The target is a TauD/TfdA-like domain-containing protein from Alphaproteobacteria, and the binder is a nanobody. Residues are numbered sequentially along each chain.

Target sequence: MRRADAGARRLRRAPLRRTAAGRRAMTPEVRVERIGQEGEPIVIVDGFAPDPDRLIAEGCAAPLQADGGNYPGVRAPVDPRYCEEVGALVAAAARRVFGHAERLTFDRVLFSLTTTPPAALRLAQRLPHIDAVEPGRLALVHYLGRRAWGGTRFFRHRTTGFETIGPDRHAAYLAALADDLAREGEPPPGYIAGETGLFVPIAHVTARPNRAVLYRSHLLHCAAIDHGRVLPADPATGRLTIAAFLSAA

Starting binder sequence: QVQLVESGGGLVQAGGSLRLSCAASGYTSDIQVMGWFRQAPGKEREGVAAMVTSDGFTLYADSVKGRFTISRDKGKNTVYLQMDSLKPEDTATYYCAAFSSDRGGDLSLHWGQGTQVTVSS

A model of the two together, with the target as the first chain:
Amino acid sequence: MRRADAGARRLRRAPLRRTAAGRRAMTPEVRVERIGQEGEPIVIVDGFAPDPDRLIAEGCAAPLQADGGNYPGVRAPVDPRYCEEVGALVAAAARRVFGHAERLTFDRVLFSLTTTPPAALRLAQRLPHIDAVEPGRLALVHYLGRRAWGGTRFFRHRTTGFETIGPDRHAAYLAALADDLAREGEPPPGYIAGETGLFVPIAHVTARPNRAVLYRSHLLHCAAIDHGRVLPADPATGRLTIAAFLSAA
Amino acid sequence: QVQLVESGGGLVQAGGSLRLSCAASGYTSDIQVMGWFRQAPGKEREGVAAMVTSDGFTLYADSVKGRFTISRDKGKNTVYLQMDSLKPEDTATYYCAAFSSDRGGDLSLHWGQGTQVTVSS
């Protein structure tokens, strides 16, 4: 089936070779930010993968297609070598920042290219979302594009004040969101660019080549898409990322 | 393709009771929230009561708490609004609404045609 891949065993780092950019481009730099009123941690890593140019080449060759889900674009599976290359780093972050010390599994790992025109967005694509309610579910976005595409924004829902939607909050959130939409109407077609009547931005991770962000799946978020920019369907010039969805214990 | 049909509206004296029904048809397994809204002449439409289908969580407007109760049948395809201790200010057109999420994760908000409730003094 489409489940991506190989479990989260600890990976041996590949030997680094010197590049024109020097050793700093090959050494990950990790920082943790606590965001919003709830203080939820997010982990930002620069220099995330040892060979981002290979990943871009693989993404350009990948069979990108719509996957029937809610992603506003096209996706393709990533070769399991990726998990071997970055798994130890992600496992350390899961342990140290999120308290998951026993197990890490990469459930799905996908090249993702944002292609859906704003006018064609479905309602769910015009709103911040969560990926899962369970605290052991994590999400990773790894920015590969060389151009200054937007990154990822995180939000607070105004009516509830919720920035994270865990199991205890999920029903209250759904009821409140349904009420919001009934009173306010559906948002117009378009990617969220900032504050709306329903959601307040609480953080923005800017995209940089070979940067990744790791966070709990219960965070309200969406891709940061520059309003009015053409979304190229070519992974060499468009907004190419790797999205990974993980289970941790 | 969710369709909603309200019934049970009418004329009632202040202090009386009325029970509204909303029958859902179509892709009802996609419904995440069902609820009631009302709109009086010259006023904005406002939420009255809502129920989350997965666990029965309920939410009420402050103006109706303790007087109105939302409930559902065993099949979860029909929701009811029991309205007790009715006041003239409860006079409005009452609308059933459903918030659904399809298998692809897309969201939709569906409305019934409305039923009139008139509370005389």

Every structure and every effect on binding described here is computed from models, and none has been tested in the laboratory.

Trial 1: G104S + L107R

The first trial combines two mutations in CDR3, G104S and L107R. The pair is predicted to diminish binding strongly, so the parent sequence stays as it was. In the parent, L107 rests against the target's L123 and A124, while G104 only grazes the loop residues G68, G69, N70 and R122. The model cannot place the variant with confidence, so its new contacts are unknown. A likely factor is the charge that arginine brings to a spot where leucine met nonpolar side chains, though G104S may contribute too.

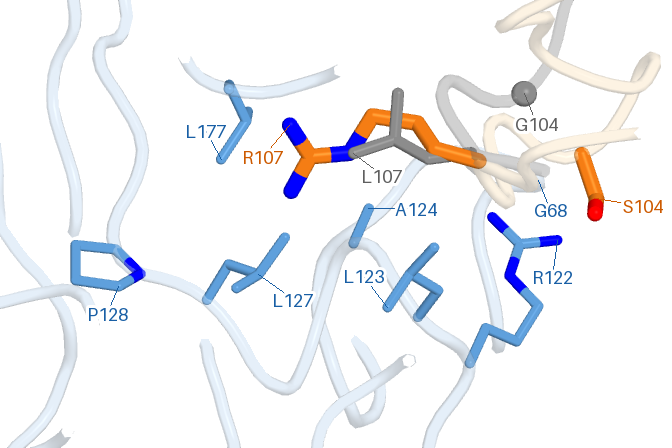
L107R and G104S laid onto the parent's pose, with the old side chains in gray, the new ones in orange and target residues including R122, L123 and A124 in blue. Dashes in these pictures mark polar contacts in a single prediction; some don't hold up in repeat predictions, and the text doesn't count them.

Trial 2: F99R + G105K

Two more CDR3 positions change together here, F99R and G105K. By the model, this variant is far less likely to bind, and the parent sequence is kept. F99 sits against the target's L177, A178 and L181, a greasy patch of helix, and G105 lightly touches N70 and A124. Neither replacement has a reliable modeled position. Both add positive charge, and at position 99 that charge would replace an aromatic ring facing nonpolar residues, which probably costs affinity. The trial cannot divide the blame between them.

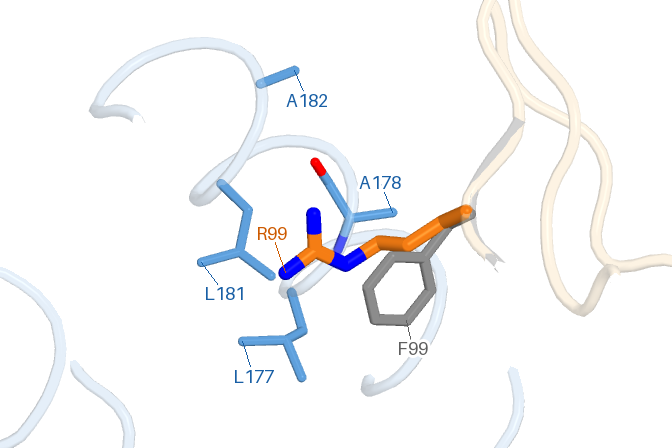
F99R laid onto the parent's pose, near the target's L177, A178, L181 and A182.

Trial 3: V33Y + D106Y

This trial joins V33Y in CDR1 to D106Y in CDR3. The predicted effect is strongly negative, and the parent sequence carries on. V33 packs against the target's L174, A175 and A178. D106 forms a salt bridge with the target's R122, and its side chain also hydrogen-bonds to the backbone of L123 and A124. The variant has no dependable modeled pose. Tyrosine has no negative charge with which to pair with R122, a plausible reason for the loss, but the bulkier residue at 33 could matter as well.

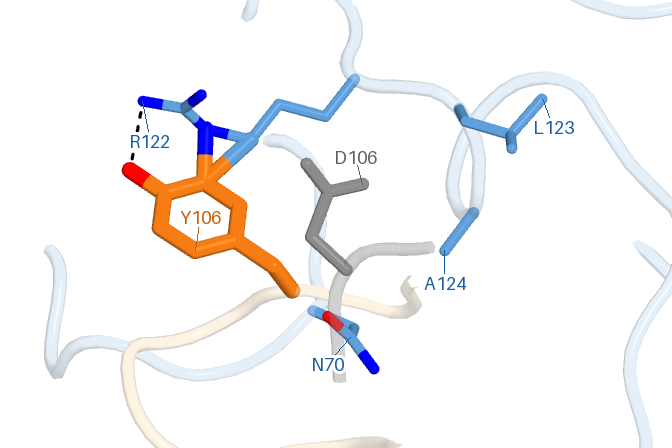
D106Y near the target's N70, R122, L123 and A124.

Trial 4: L109Q

L109Q is a single mutation near the end of CDR3. It is expected to reduce affinity greatly, so the parent sequence is unchanged. L109 lies against the target's L181 and A182, and the model gives glutamine no trustworthy placement there. With only one mutation, the predicted loss belongs to this position. Glutamine is about as large as leucine but polar, which suggests that the site favors a nonpolar side chain.

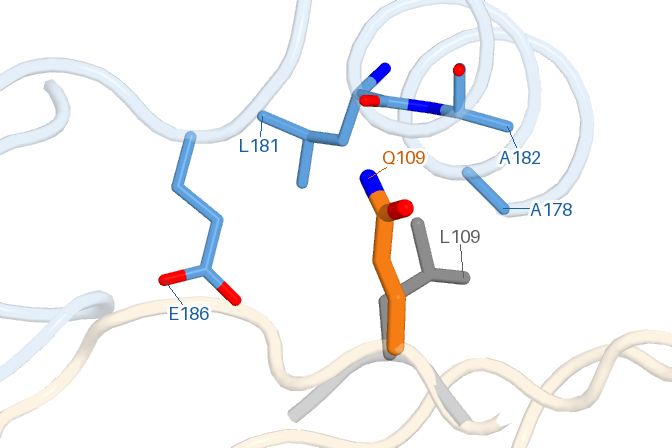
L109Q laid onto the parent's pose, near the target's A178, L181, A182 and E186.

Trial 5: A50I + L109F

A50I in CDR2 is paired with L109F in CDR3. This variant is more likely to bind, by the model, and it becomes the new parent sequence. A50 made no steady contact with the target, whereas I50 reaches A175 and D179. F109 keeps L181 and A182 and adds A178. There are small costs: V33 lets go of A175, and the D106 side chain loses its hydrogen bond to the backbone of L123. Added nonpolar surface at both positions may explain the gain, but the trial does not say which mutation matters more.

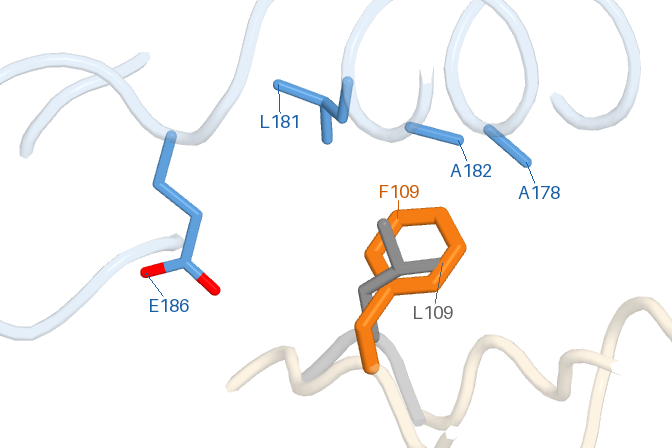
L109F near the target's A178, L181, A182 and E186.

Trial 6: F57M + G105L

F57M in CDR2 and G105L in CDR3 are made on the new parent sequence. Together they are predicted to diminish binding strongly, and neither is carried forward. F57 lays its ring against the target's A171, A172 and A175; G105 makes only light contact with N70 and A124. The variant cannot be positioned confidently. Methionine is nonpolar but lacks an aromatic ring, so losing that ring may hurt, although the larger side chain at 105 is an equally open explanation.

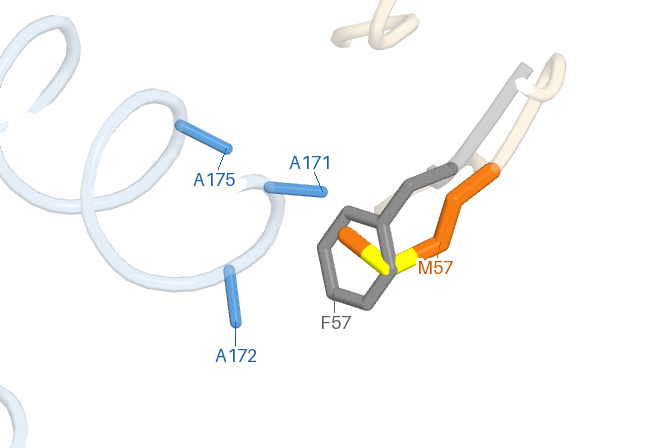
F57M near the target's A171, A172 and A175.

Trial 7: V52M

V52M changes one CDR2 residue. Its predicted effect is negative, and by a wide margin, so the parent sequence remains. V52 packs against the target's A171 and A175, but the methionine variant yields no reliable pose. Both side chains are nonpolar, so polarity is not the issue. Methionine is longer, and it may simply be too large for the space that valine fills.

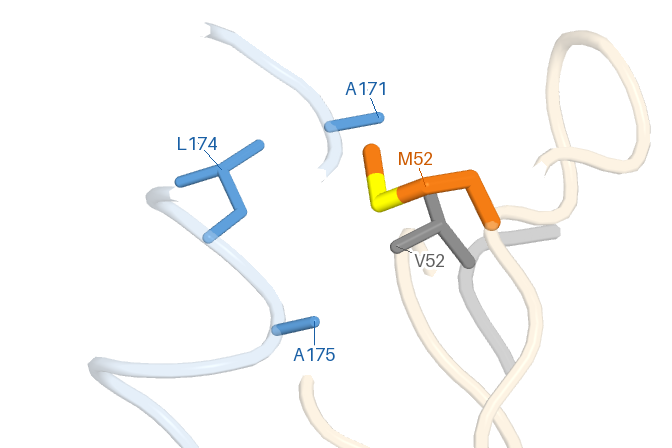
V52M near the target's A171, L174 and A175.

Trial 8: V52S + F99I

Position 52 changes again, now as V52S, alongside F99I in CDR3. The model rates this pair far less likely to bind, and the parent sequence stands. V52 touches the target's A171 and A175, and F99 covers L177, A178 and L181. Neither new side chain is placed with confidence. Serine is smaller and more polar than valine, while isoleucine stays nonpolar but gives up the ring. Either change could weaken the packing, and the trial does not separate them.

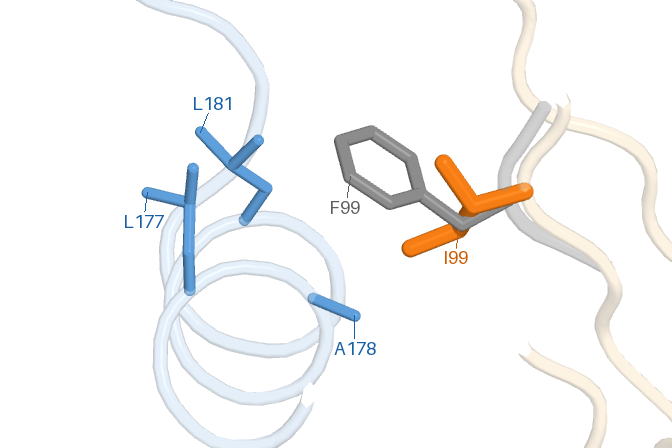
F99I laid onto the parent's pose, near the target's L177, A178 and L181.

Trial 9: F109W

F109W swaps one aromatic residue in CDR3 for a larger one. It is expected to reduce affinity sharply, and F109 is retained. W109 still packs on the target's A178 and A182, and its side chain gains a hydrogen bond to the backbone of A178, but contact with L181 is gone. Elsewhere, D106 loses its salt bridge with R122, though it regains a hydrogen bond to the backbone of L123, and F37 loses D179. Tryptophan's bulk may shift the binder enough to disturb these more distant contacts.

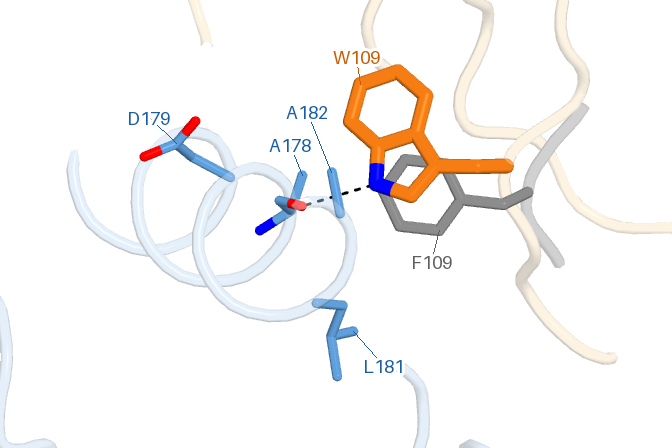
F109W near the target's A178, D179, L181 and A182.

Trial 10: F57Y

F57Y adds a single hydroxyl group to a CDR2 side chain. The variant is predicted to boost binding, and Y57 joins the parent sequence. Y57 packs on the target's A171, A172 and A175, exactly as F57 did, so the contacts do not explain the improvement. What they do show is that tyrosine keeps the aromatic ring in place and that its extra polar group is tolerated in the model.

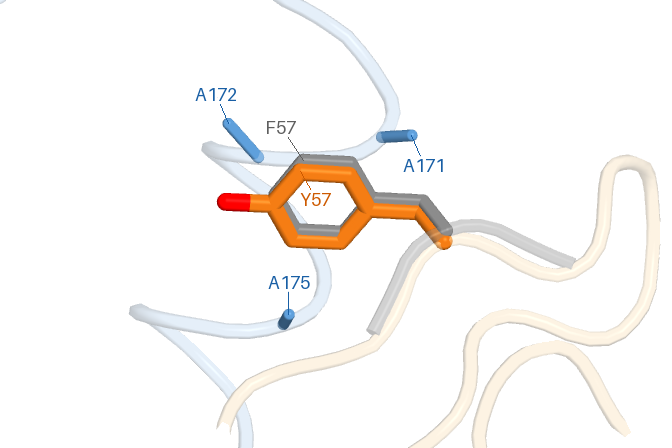
F57Y near the target's A171, A172 and A175.

Trial 11: F99L + F109L

Two CDR3 phenylalanines become leucines, F99L and F109L, the second restoring the starting residue. Together they are expected to enhance affinity, and both enter the parent sequence. Yet the contacts shrink: L99 keeps only the target's A178, losing L177 and L181, while L109 keeps L181 and A182 but loses A178. The contact list therefore does not account for the gain. Perhaps two smaller nonpolar side chains fit together more easily here, but their separate effects are unknown.

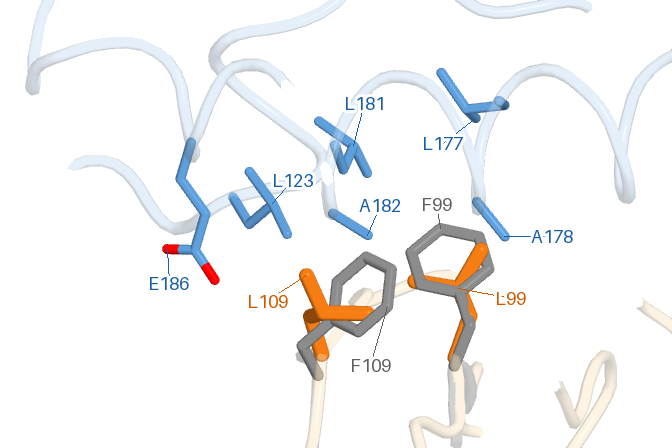
F109L and F99L near the target's L177, A178, L181 and A182.

Trial 12: L59F + G105E

L59F in CDR2 is combined with G105E in CDR3. Binding is predicted to suffer badly, so the parent sequence does not change. L59 had packed on the target's A175, and the backbone of G105 had hydrogen-bonded to N70; both contacts disappear. L109 also loses A182, while Q32 gains L174. Glutamate brings both bulk and charge where glycine had neither, which may disturb the loop, but the larger ring at 59 is also a candidate.

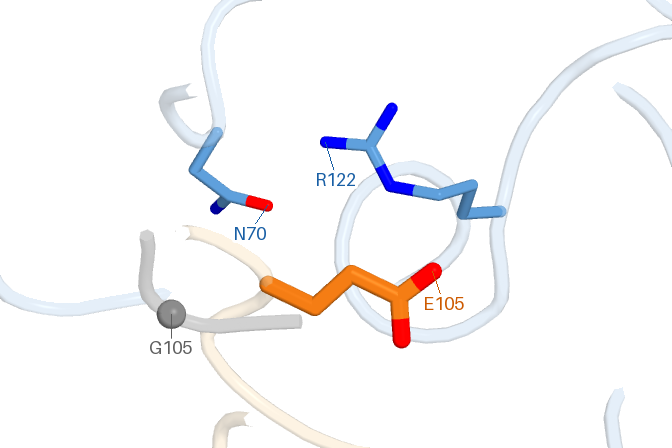
G105E near the target's N70 and R122.

Trial 13: I50V

I50V trims a CDR2 side chain slightly. The model sees essentially no change in binding, and I50 stays in the parent sequence. V50 still packs on the target's A175 but no longer reaches D179. Valine is the shorter of the two, which fits the lost contact, and that contact appears to contribute little to the prediction.

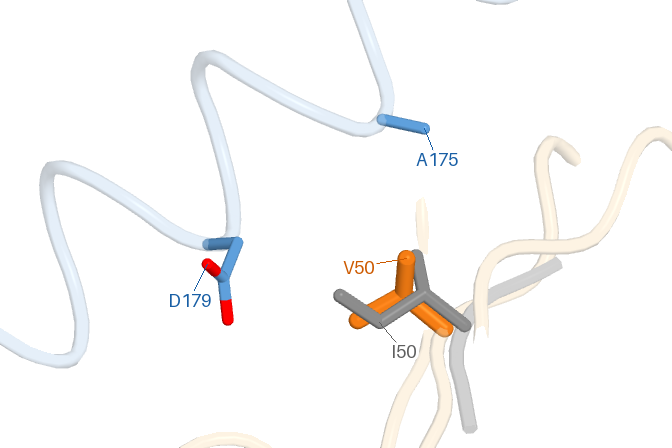
I50V near the target's A175 and D179.

Trial 14: V52A + L99V

V52A in CDR2 and L99V in CDR3 both shorten nonpolar side chains. This variant is much less likely to bind, by the model, and is not adopted. A52 keeps the target's A171 but loses L174 and A175. V99 still packs on A178, and V33 gains A175. The lost packing at 52 is the clearest change and suggests that alanine is too small there, although L99V cannot be cleared.

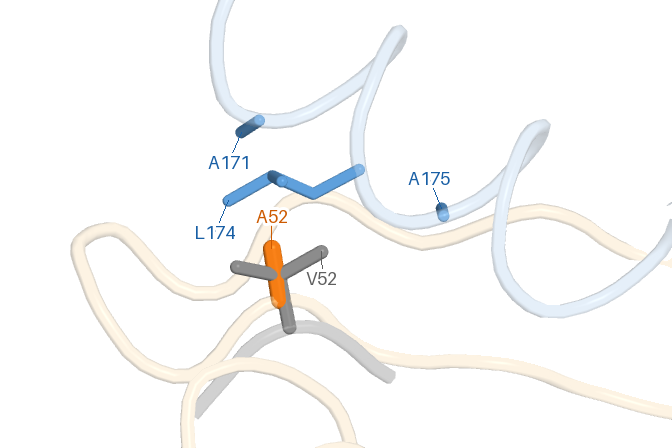
V52A near the target's A171, L174 and A175.

Trial 15: L109R

L109R puts a long, charged side chain at the end of CDR3. The predicted effect is strongly negative, and L109 remains. This happens despite new polar contacts: R109 forms a salt bridge with the target's E186 and hydrogen-bonds to the backbone of L181. It also packs on L181 and E186 but loses A182. The likely lesson is that a new salt bridge need not repay the cost of placing charge at a largely nonpolar site.

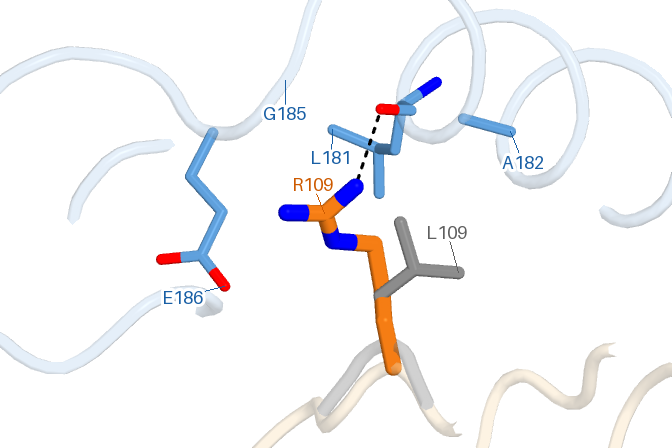
L109R near the target's L181, A182, G185 and E186.

Trial 16: G105L + L109I

G105L and L109I are both CDR3 mutations. The pair is predicted to diminish binding greatly, leaving the parent sequence in place. L105 barely meets the target's N70, and the backbone hydrogen bonds that G104 and G105 made to N70 are both lost. I109 holds L181 but not A182. A side chain at 105 may push the loop away from N70, while the branched shape of isoleucine may suit position 109 less well than leucine.

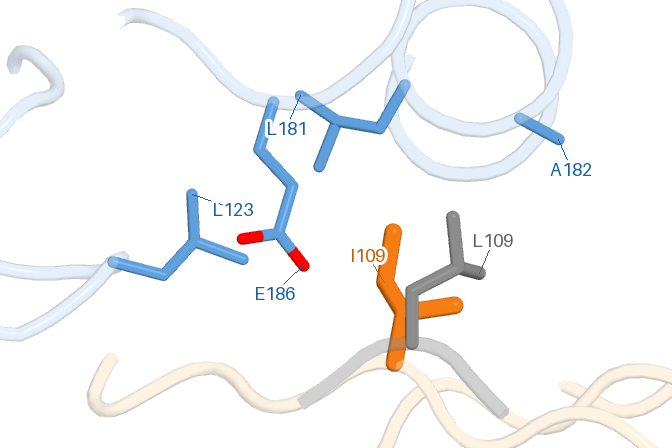
L109I near the target's L123, L181, A182 and E186.

Trial 17: Y57S + L59V

The last trial cuts back two CDR2 side chains, Y57S and L59V. It is expected to reduce affinity severely, and the parent sequence holds. S57 only brushes the target's A171, losing A172 and A175; V59 scarcely meets A175, and V52 loses L174. Both replacements are smaller, so lost packing is a reasonable explanation, shared between them.

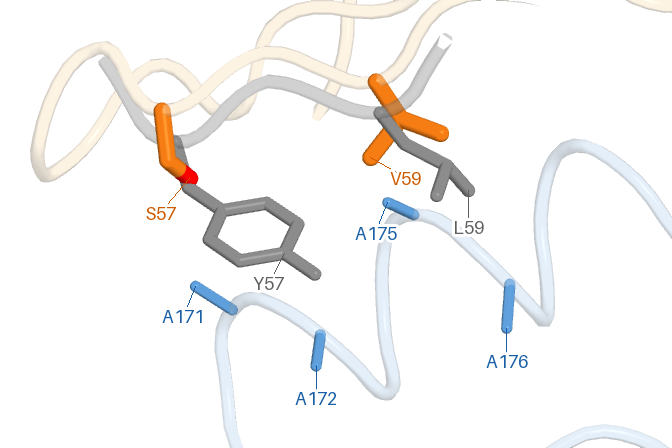
Y57S and L59V near the target's A171, A172, A175 and A176.

The best design is thus the parent sequence set in trial 11. It differs from the starting binder by A50I + F57Y + F99L, and its predicted improvement over that binder is large.

Final binder sequence: QVQLVESGGGLVQAGGSLRLSCAASGYTSDIQVMGWFRQAPGKEREGVAIMVTSDGYTLYADSVKGRFTISRDKGKNTVYLQMDSLKPEDTATYYCAALSSDRGGDLSLHWGQGTQVTVSS

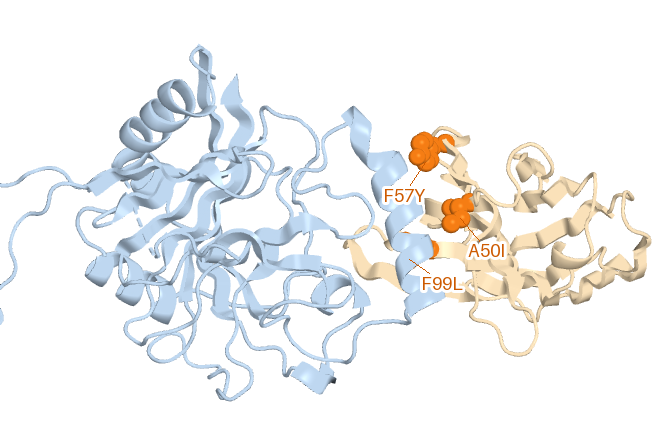
The whole final complex, with the target in pale blue, the binder in pale orange and the side chains that differ from the start shown as orange spheres.

What this target wants from a binder

The predictions favor a snug, mostly nonpolar surface against the target's alanine-rich helices. In CDR2, valine at 52 is the best residue tried: methionine alone fares far worse, as do serine and alanine in combinations. Position 57 favors an aromatic ring, with tyrosine ahead of phenylalanine. Position 50 accepts isoleucine or valine about equally, and leucine at 59 is worth keeping.

In CDR3, position 109 favors leucine; glutamine, arginine and tryptophan each fare far worse alone. Leucine at 99 is part of the best design, but was never tested by itself. The predictions also favor keeping D106 opposite the target's R122, L107 against L123 and A124, and glycines at 104 and 105 near N70, though the evidence at these four positions comes only from paired mutations.

What to avoid is charge or polarity in the nonpolar contacts, bulk where the fit is close, and the assumption that more contacts always mean better predicted binding.